# A nanobody against a bacterial thioredoxin domain-containing protein

The target is a bacterial thioredoxin domain-containing protein, possibly a single domain of it. Its site combines strands, helices and loops, with hydrophobic side chains lying beside acidic ones. Every structure and binding outcome here comes from computation rather than experiment.

Target sequence: MLKPNQTVPTLELPLTIDARFSLADQTPHTFTMLVFYRGKHCPICKKYLTEIGSKLGVITKRGINPFAISMDSPERAAVSHEEWETGDLPLAHSLTEDTAREWGLYISSGREGSEEPDVFSEPALFLIRPDGTLFFAQTQSAPFTRPSIDDLMDAVDFVVEKDYPARGNLT

Starting nanobody: QVQLQESGGGLVQPGGSLRLSCAASGFTDSINYYRWYRQAPGEEREFVAFIIDLVGLKNYADSVKGRFTISRDNGKNTLYLQMNSLKPEDTAVYFCVAGDSKNKKSWGQGTQVTVSS

Here is the predicted structure of the unmutated complex.
């Protein structure tokens, strides 16, 4: 389990556009926001990433750089990029099971007879400081419920205004 | 319906610097990302640099890392490529590209950079 104020694992992944994401290269004003999602098979993920895409201006105005990440193959992620209305939200793919476990994600096996891949990660949202330390972590074992983007932005405003410390930092 | 115009190319000595500009006009609100490509005579087009302005994402080809910097002004209409420590191998026509969220691309006409003593 990742702990606030500790350095997060490395992360480098291809995007659905012909480019790469490298967490080490990120220099956000406030946070890098990583939104791990289940993949193309997940309609709740589609709805959530579409909302994030529609709110990119609100998010980036606060100095937050958001990226969506899945274990999906390049081909499955390309379908989501083409068919989901995620706007300018970058979609990274090909997250490995080992890296997902390093990030403390819940991992599920595909259900028989479904469109689920054999192995995929469950939802998570992380806010990471420019120095690579963890400020906020939310992981969940199921596809249901996700952090409200509006509530998260209100919380970030409070954190910045008050210099509010990361919580959950004791081991 | 995005039009792109590059400028700032020219002749420069090895070790010198140039700053390329790419002015965008038309439906610029649709632009998601920018790229610079270059093409030397008889060679295939080569990736140089990439930016998703909104999220501050930048990529560079290995051959230009540490020497070239992609950036934009406070508006969304002008993209820059700062080229330092230029080498003869950097001689090429440089193209600006803009893509929308569906990866539909618009290309500039190119600007010549020549690095020669």
């Amino acid at each position: 389990m990742l702990k606030p104020n500790q350095t997060v694992p490395t992360l480098e992944l291809p995007l659905t556009i012909d480019a790469r994401f490298s967490l080490a290269d990120q220099t956000p004003h406030t946070f890098t926001m990583l939104v791990f999602y289940r993949g193309k098979h997940c309609p709740i993920c589609k709805k959530y990433l579409t909302e994030i895409g529609s709110k990119l201006g609100v998010i980036t105005k606060r100095g937050i750089n958001p990226f969506a990440i899945s274990m999906d193959s390049p081909e499955r992620a390309a379908v989501s990029h083409e068919e989901w209305e995620t706007g300018d939200l970058p979609l990274a793919h090909s997250l490995t099971e080992d890296t997902a476990r390093e990030w403390g994600l819940y991992i599920s096996s595909g259900r028989e007879g479904s469109e689920e891949p054999d192995v995929f990660s469950e939802p998570a949202l992380f806010l990471i400081r420019p120095d690579g330390t963890l400020f906020f972590a939310q992981t969940q074992s199921a596809p249901f419920t996700r952090p409200s983007i509006d509530d998260l932005m209100d919380a970030v405003d409070f954190v910045v205004e008050k210099d509010y410390p990361a919580r959950g930092n004791l081991t | 319906q995005v039009q792109l115009q590059e400028s700032g190319g020219g002749l420069v000595q090895p070790g010198g610097s140039l700053r390329l500009s790419c002015a965008a006009s038309g439906f610029t609100d649709s632009i998601n990302y920018y790229r610079w490509y270059r093409q030397a005579p008889g060679e295939e087009r080569e990736f140089v640099a990439f930016i998703i302005d909104l999220v501050g994402l930048k990529n560079y080809a290995d051959s230009v890392k540490g020497r070239f910097t992609i950036s934009r002004d406070n508006g969304k209409n002008t993209l820059y490529l700062q080229m330092n420590s230029l080498k003869p191998e950097d001689t090429a026509v440089y193209f600006c590209v803009a893509g929308d969220s569906k990866n539909k691309k618009s290309w500039g006409q190119g600007t010549q950079v020549t690095v020669s003593s």

Numbering is sequential along each chain and follows no antibody scheme. The binder's CDR2 lies against target F67 and P90, CDR1 meets target I17 and D88, and CDR3 reaches target H81 and E82. Each trial makes swaps in the parent, the best design so far, and is compared with it. Swaps always name binder residues.

## CDR1 and CDR3

Trial 1 combines Y33T and S101A. Binder Y33 rests on target I17, and the S101 backbone hydrogen-bonds to target H81. With both installed, the nanobody is predicted to be a far inferior binder. A101 keeps the backbone bond, but T33 only grazes I17. Losing the ring's cover over this hydrophobic residue may be the cost, though neither swap is isolated.

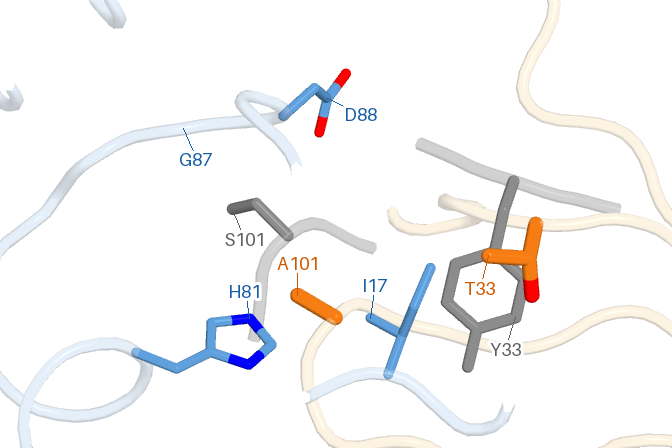
Y33T and S101A near target I17, H81 and D88, with old side chains gray, new ones orange and target residues blue. Dashes in these pictures mark polar contacts in a single prediction; the discussion ignores those that don't recur across predictions.

## The tip of CDR2

Trial 2 makes V55S. The valine nestles against target P66, F67 and P90, its backbone bonded to target N65. The variant is predicted to associate far less readily than the parent. No reliable pose emerges; a small hydroxyl side chain probably suits this hydrophobic patch poorly.

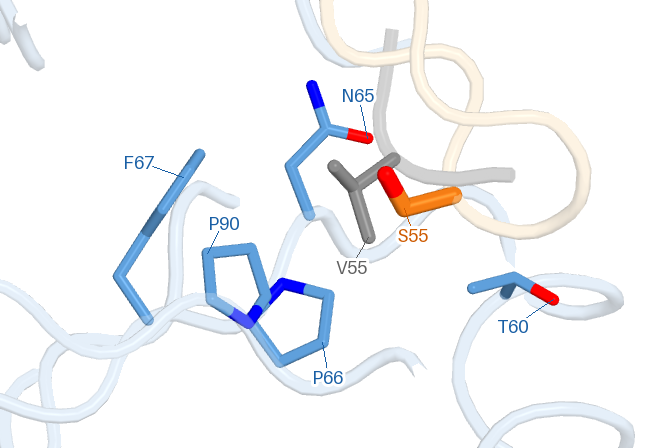
V55S near target N65, P66, F67 and P90.

Trial 3 makes V55I, adding a carbon to the valine on that patch. The computed consequence for complex formation is a large loss. Isoleucine keeps the contacts with target N65, F67 and P90 but leaves P66, suggesting that shape matters as well as hydrophobicity.

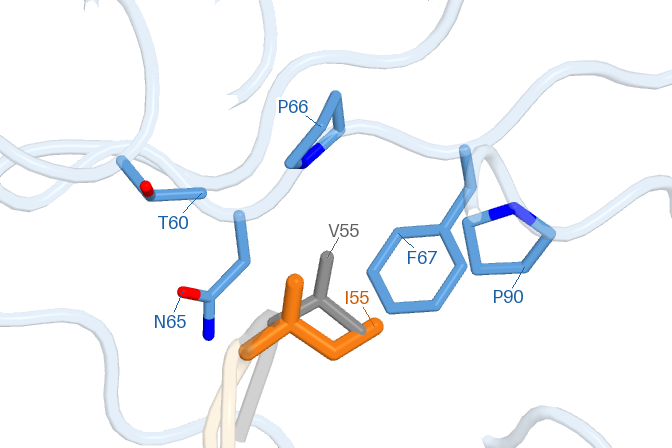
V55I near target N65, P66, F67 and P90.

Trial 4 pairs V55I with L54I, replacing a leucine that leans on target L56 and T60. The modelled result is a much poorer binder. I54 sits against target D88 instead, and I55 lacks the bond to target N65. Since V55I alone is costly, the share due to L54I is unclear.

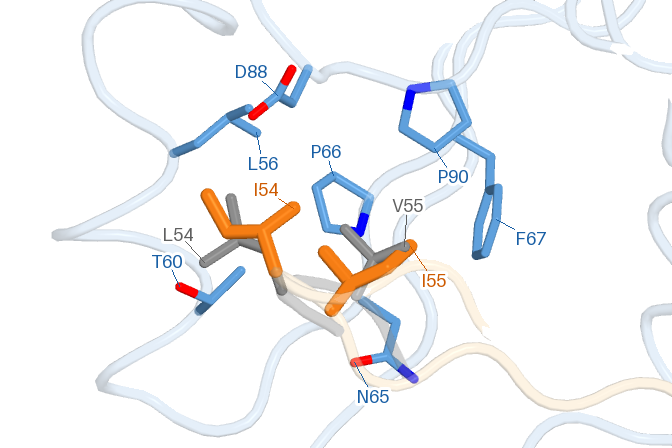
L54I and V55I near target L56, T60, F67 and D88.

## CDR2 and the neighbouring loops

Trial 5 combines Y33E and V55I, changing the ring on target I17 and the valine on target F67. Association is expected to be far weaker than the parent's. The binder cannot be placed with confidence. Glutamate seems a poor partner for I17, but V55I could account for the drop alone.

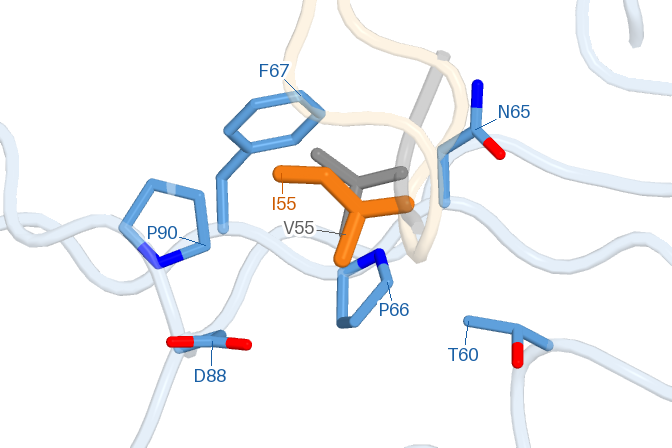
V55I near target P66, F67, D88 and P90.

Trial 6 makes N32D and N59S. Binder N32 touches target D88, while N59 hydrogen-bonds to the backbone of target R20. The prediction is a large loss in complex formation, with no dependable pose. Aspartate may repel D88, and serine may be too short to reach R20.

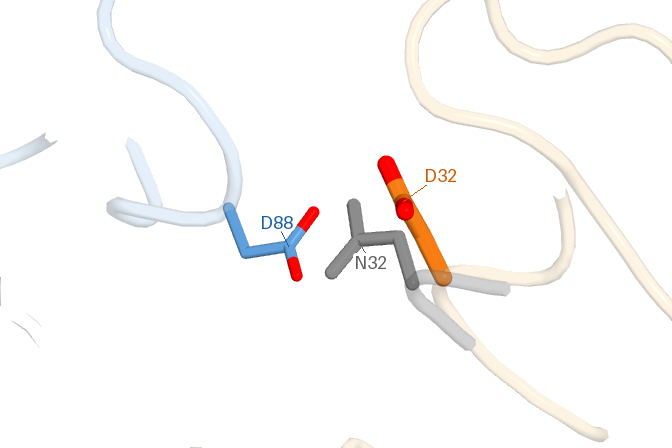
N32D beside target D88.

Trial 7 makes F50P and V55Y. Binder F50 covers target I17 and A19, and V55 occupies the patch around target F67. With these installed, the design is predicted to bind far worse. Its placement is uncertain. Proline could distort the binder's strand while removing an aromatic contact, and tyrosine may crowd the valine's niche.

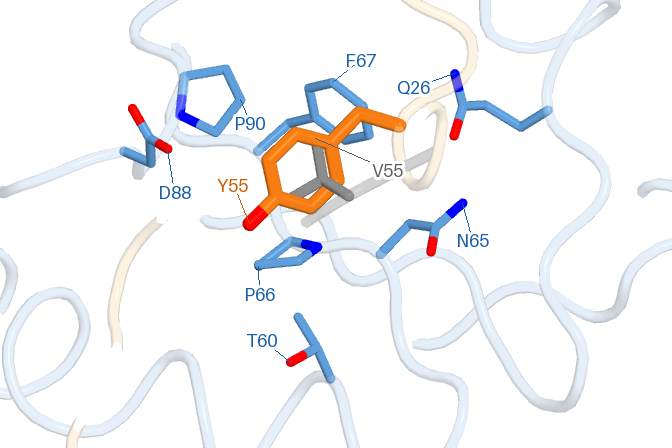
V55Y near target N65, P66, F67 and P90.

Trial 8 makes N32S and G56N. Binder N32 lies against target D88, and G56 only brushes target Q26 and N65. This variant is predicted to associate more readily, and it replaces the starting design as parent. S32 hydrogen-bonds to D88, N56 bonds to target T27, and the V55 backbone gains a bond to Q26. Better polar pairing at either swapped position could explain the gain.

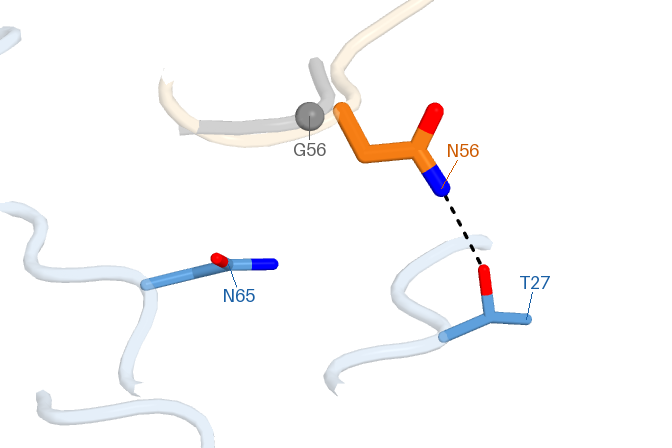
G56N near target T27 and N65.

Trial 9 makes Y33H and N103D, replacing residues that both touch target I17 in the parent. The computed effect on complex formation is a gain, so both swaps carry forward. H33 and D103 still touch I17, while binder I52 slips off it. Histidine preserves a flat ring, but the contacts do not explain the improvement.

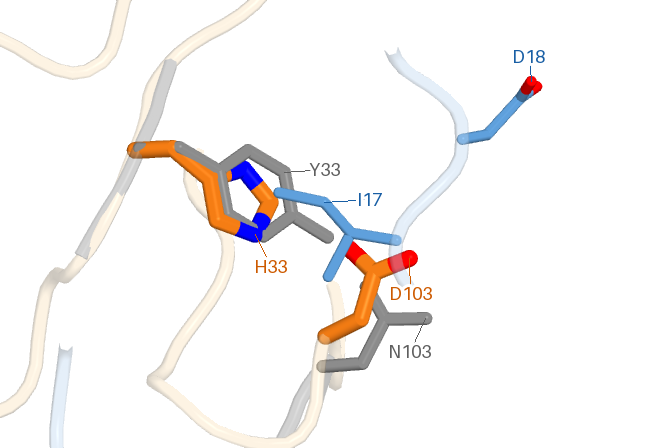
Y33H and N103D near target I17 and D18.

## CDR2 along the target's strands and loops

Trial 10 makes L57H and D103E. Binder L57 rests on target F21 and F67, and D103 on target I17. The pair is predicted to give a far inferior binder. H57 adds hydrogen bonds to target R20 and Q26, and E103 to target D18. However, binder V55 and N56 lose their backbone bonds to Q26, and S32 its bond to target D88. The new bonds may displace more useful ones.

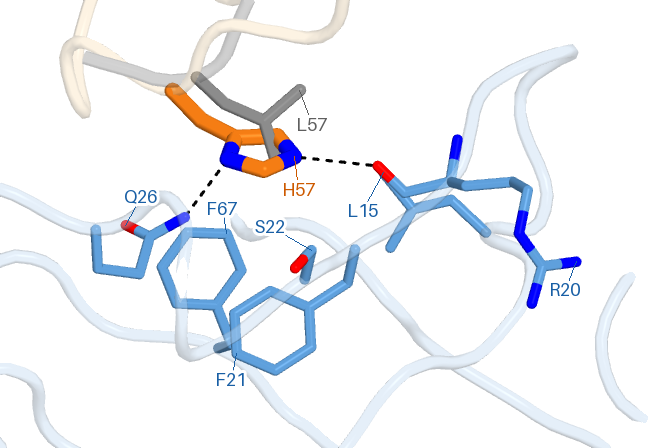
L57H near target R20, F21, Q26 and F67.

Trial 11 makes S32D and L57E, replacing the serine bonded to target D88 and the leucine on target F21 and F67. The variant is expected to associate much less readily. No trustworthy pose results. One carboxylate beside D88 and another against phenylalanines would both plausibly be unfavorable.

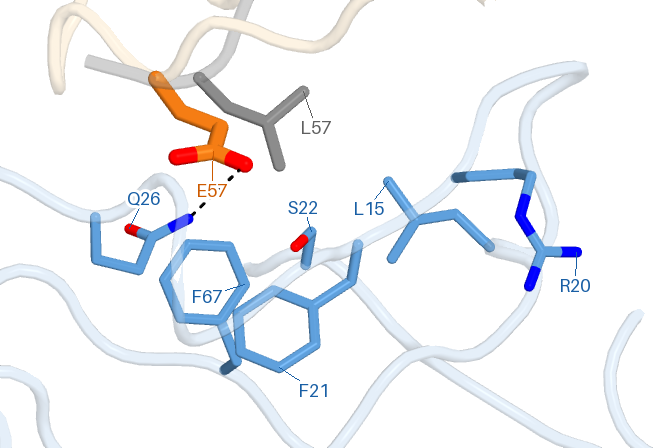
L57E near target R20, F21, Q26 and F67.

Trial 12 makes V55Y and N56Y. Both old residues bond through their backbones to target Q26; V55 also contacts target N65 and F67, and N56 target T27. Modelled complex formation suffers a large loss. Y55 has no stable contact, Y56 takes over the hydrophobic patch, and binder D53 approaches the like charge of target D88. The bulky rings probably shift the loop.

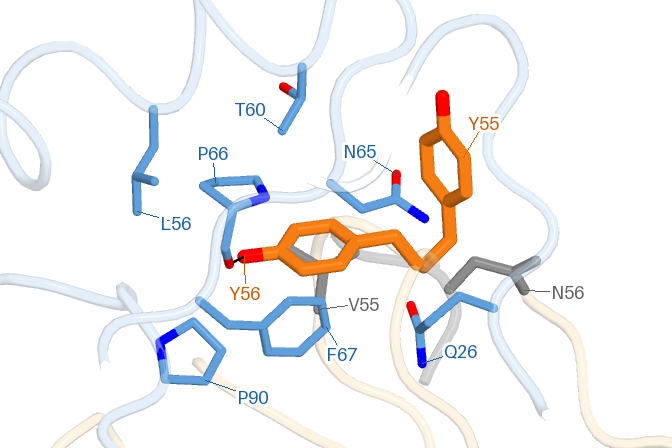
V55Y and N56Y near target Q26, N65, F67 and P90.

Trial 13 makes I52M alone. The isoleucine scarcely reaches target L15, I17 and P90. With methionine installed, the design is predicted to be a superior binder and becomes the parent. M52 settles against target D88 and P90, and binder V55 regains P90. The longer, unbranched side chain likely fills space that isoleucine leaves open.

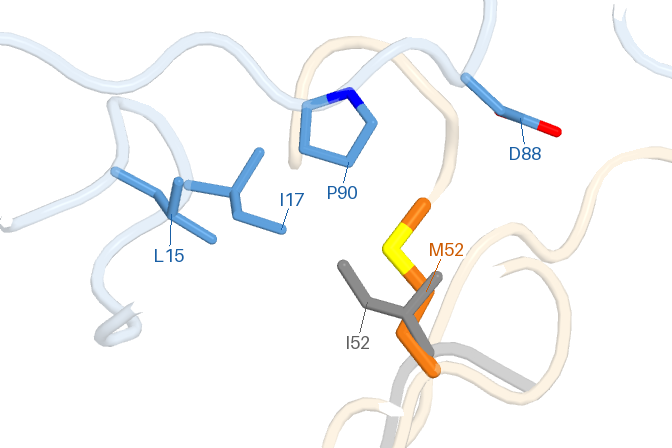
I52M near target L15, I17, D88 and P90.

Trial 14 makes L54Q and L57K. Binder L54 touches target T60, while L57 now only skims target L15, R20 and F21. Predicted association falls far below the parent's, and the pose is unresolved. Trading hydrophobic side chains for polar ones may make this face harder to bury.

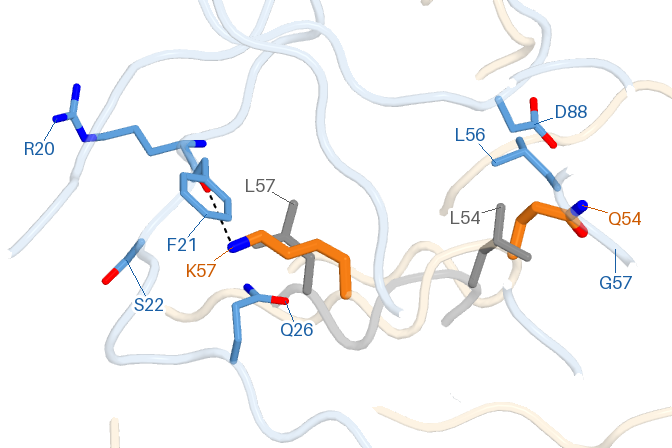
L54Q and L57K near target R20, F21, L56 and D88.

Trial 15 makes L57Q and N59E. Binder L57 is loosely engaged, whereas N59 lies against target R20 and bonds to its backbone. The computed consequence is a large loss of binding. Both new residues bond to the R20 backbone, but binder S32 and M52 let go of target D88. Contacts along the strand may come at the expense of those on the loop.

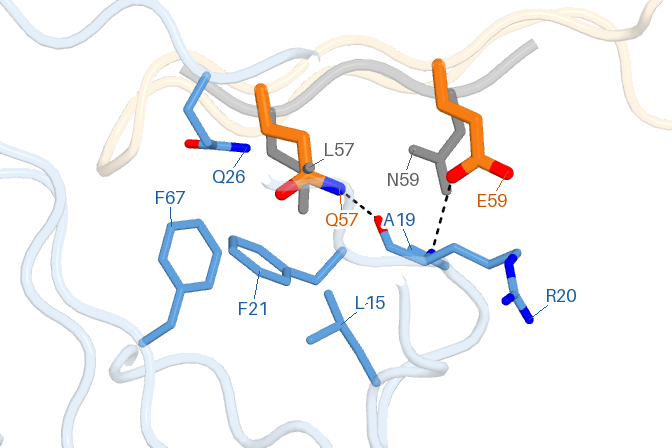
L57Q and N59E near target A19, R20, F21 and F67.

Trial 16 makes L57V, shortening the leucine that skims target L15, R20 and F21. The prediction is a roughly equivalent binder, so the parent stays. V57 touches target F67, while binder N56 loses its bond to the backbone of target T27. This position seems to accept either aliphatic shape.

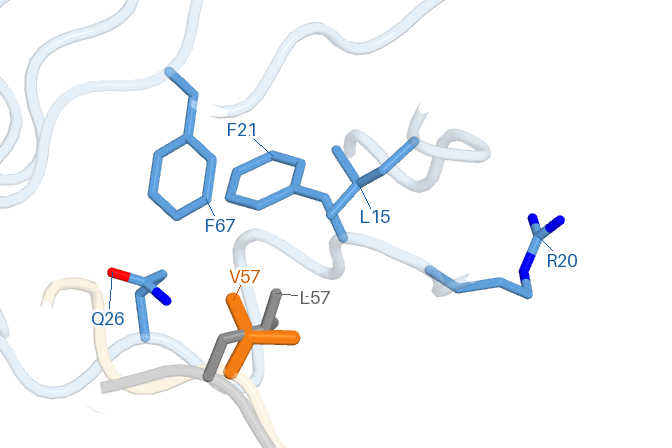
L57V near target L15, R20, F21 and F67.

## Around target D88

Trial 17 makes S32R and S101R. Binder S32 bonds to target D88, and S101 contacts target H81, G87 and D88. The variant is predicted to associate about as readily as the parent, which is retained. R32 forms a salt bridge with D88, and R101 bonds to target H81, T86 and G87. Binder M52 loses target D88 and P90, perhaps cancelling those gains.

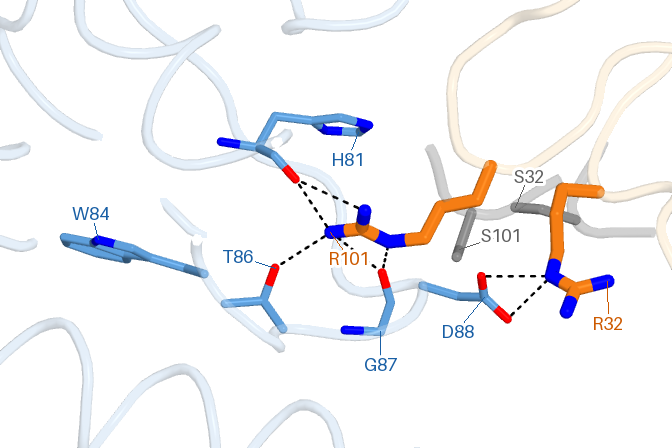
S32R and S101R near target H81, T86, G87 and D88.

## The whole interface

The best design carries N32S, Y33H, I52M, G56N and N103D. It has a confidently modelled interface and is predicted to bind far better than the start.

Final nanobody: QVQLQESGGGLVQPGGSLRLSCAASGFTDSISHYRWYRQAPGEEREFVAFIMDLVNLKNYADSVKGRFTISRDNGKNTLYLQMNSLKPEDTAVYFCVAGDSKDKKSWGQGTQVTVSS

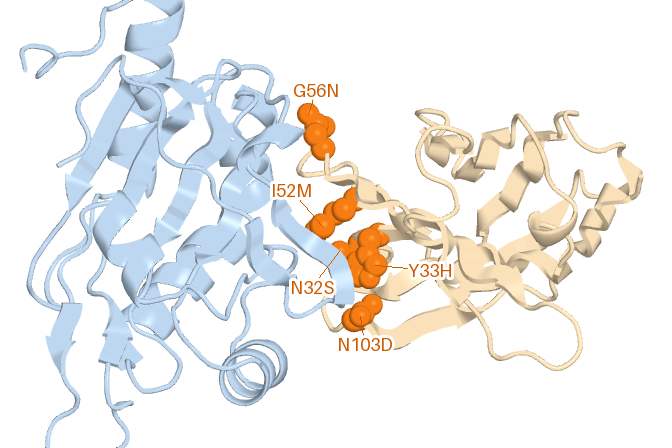
The final complex, with the target pale blue, the binder pale orange and side chains that differ from the start as orange spheres.

The predictions favor a closely fitted hydrophobic CDR2 over target F67 and P90. The clearest evidence is for valine at binder position 55, where serine and isoleucine each fare far worse, and for methionine at 52. Leucine or valine serves at 57. Binder F50, L54 and N59 appear worth keeping, although they are only changed in pairs.

Around this core, the predictions favor binder S32 and N56 for hydrogen bonding, with a ring at 33 and D103 beside target I17; these preferences also rest on paired swaps. Binder R35 and K102, never varied, bond to the target's backbone, and binder S101 lies along the loop holding target D88.

The designs predicted to fare poorly suggest avoiding an acid at binder position 32, tyrosines at the CDR2 tip, and polar or charged side chains at 57. Extra hydrogen bonds or salt bridges bring no predicted benefit here when existing contacts with target Q26, D88 or P90 are given up along with them and the fit of CDR2 loosens.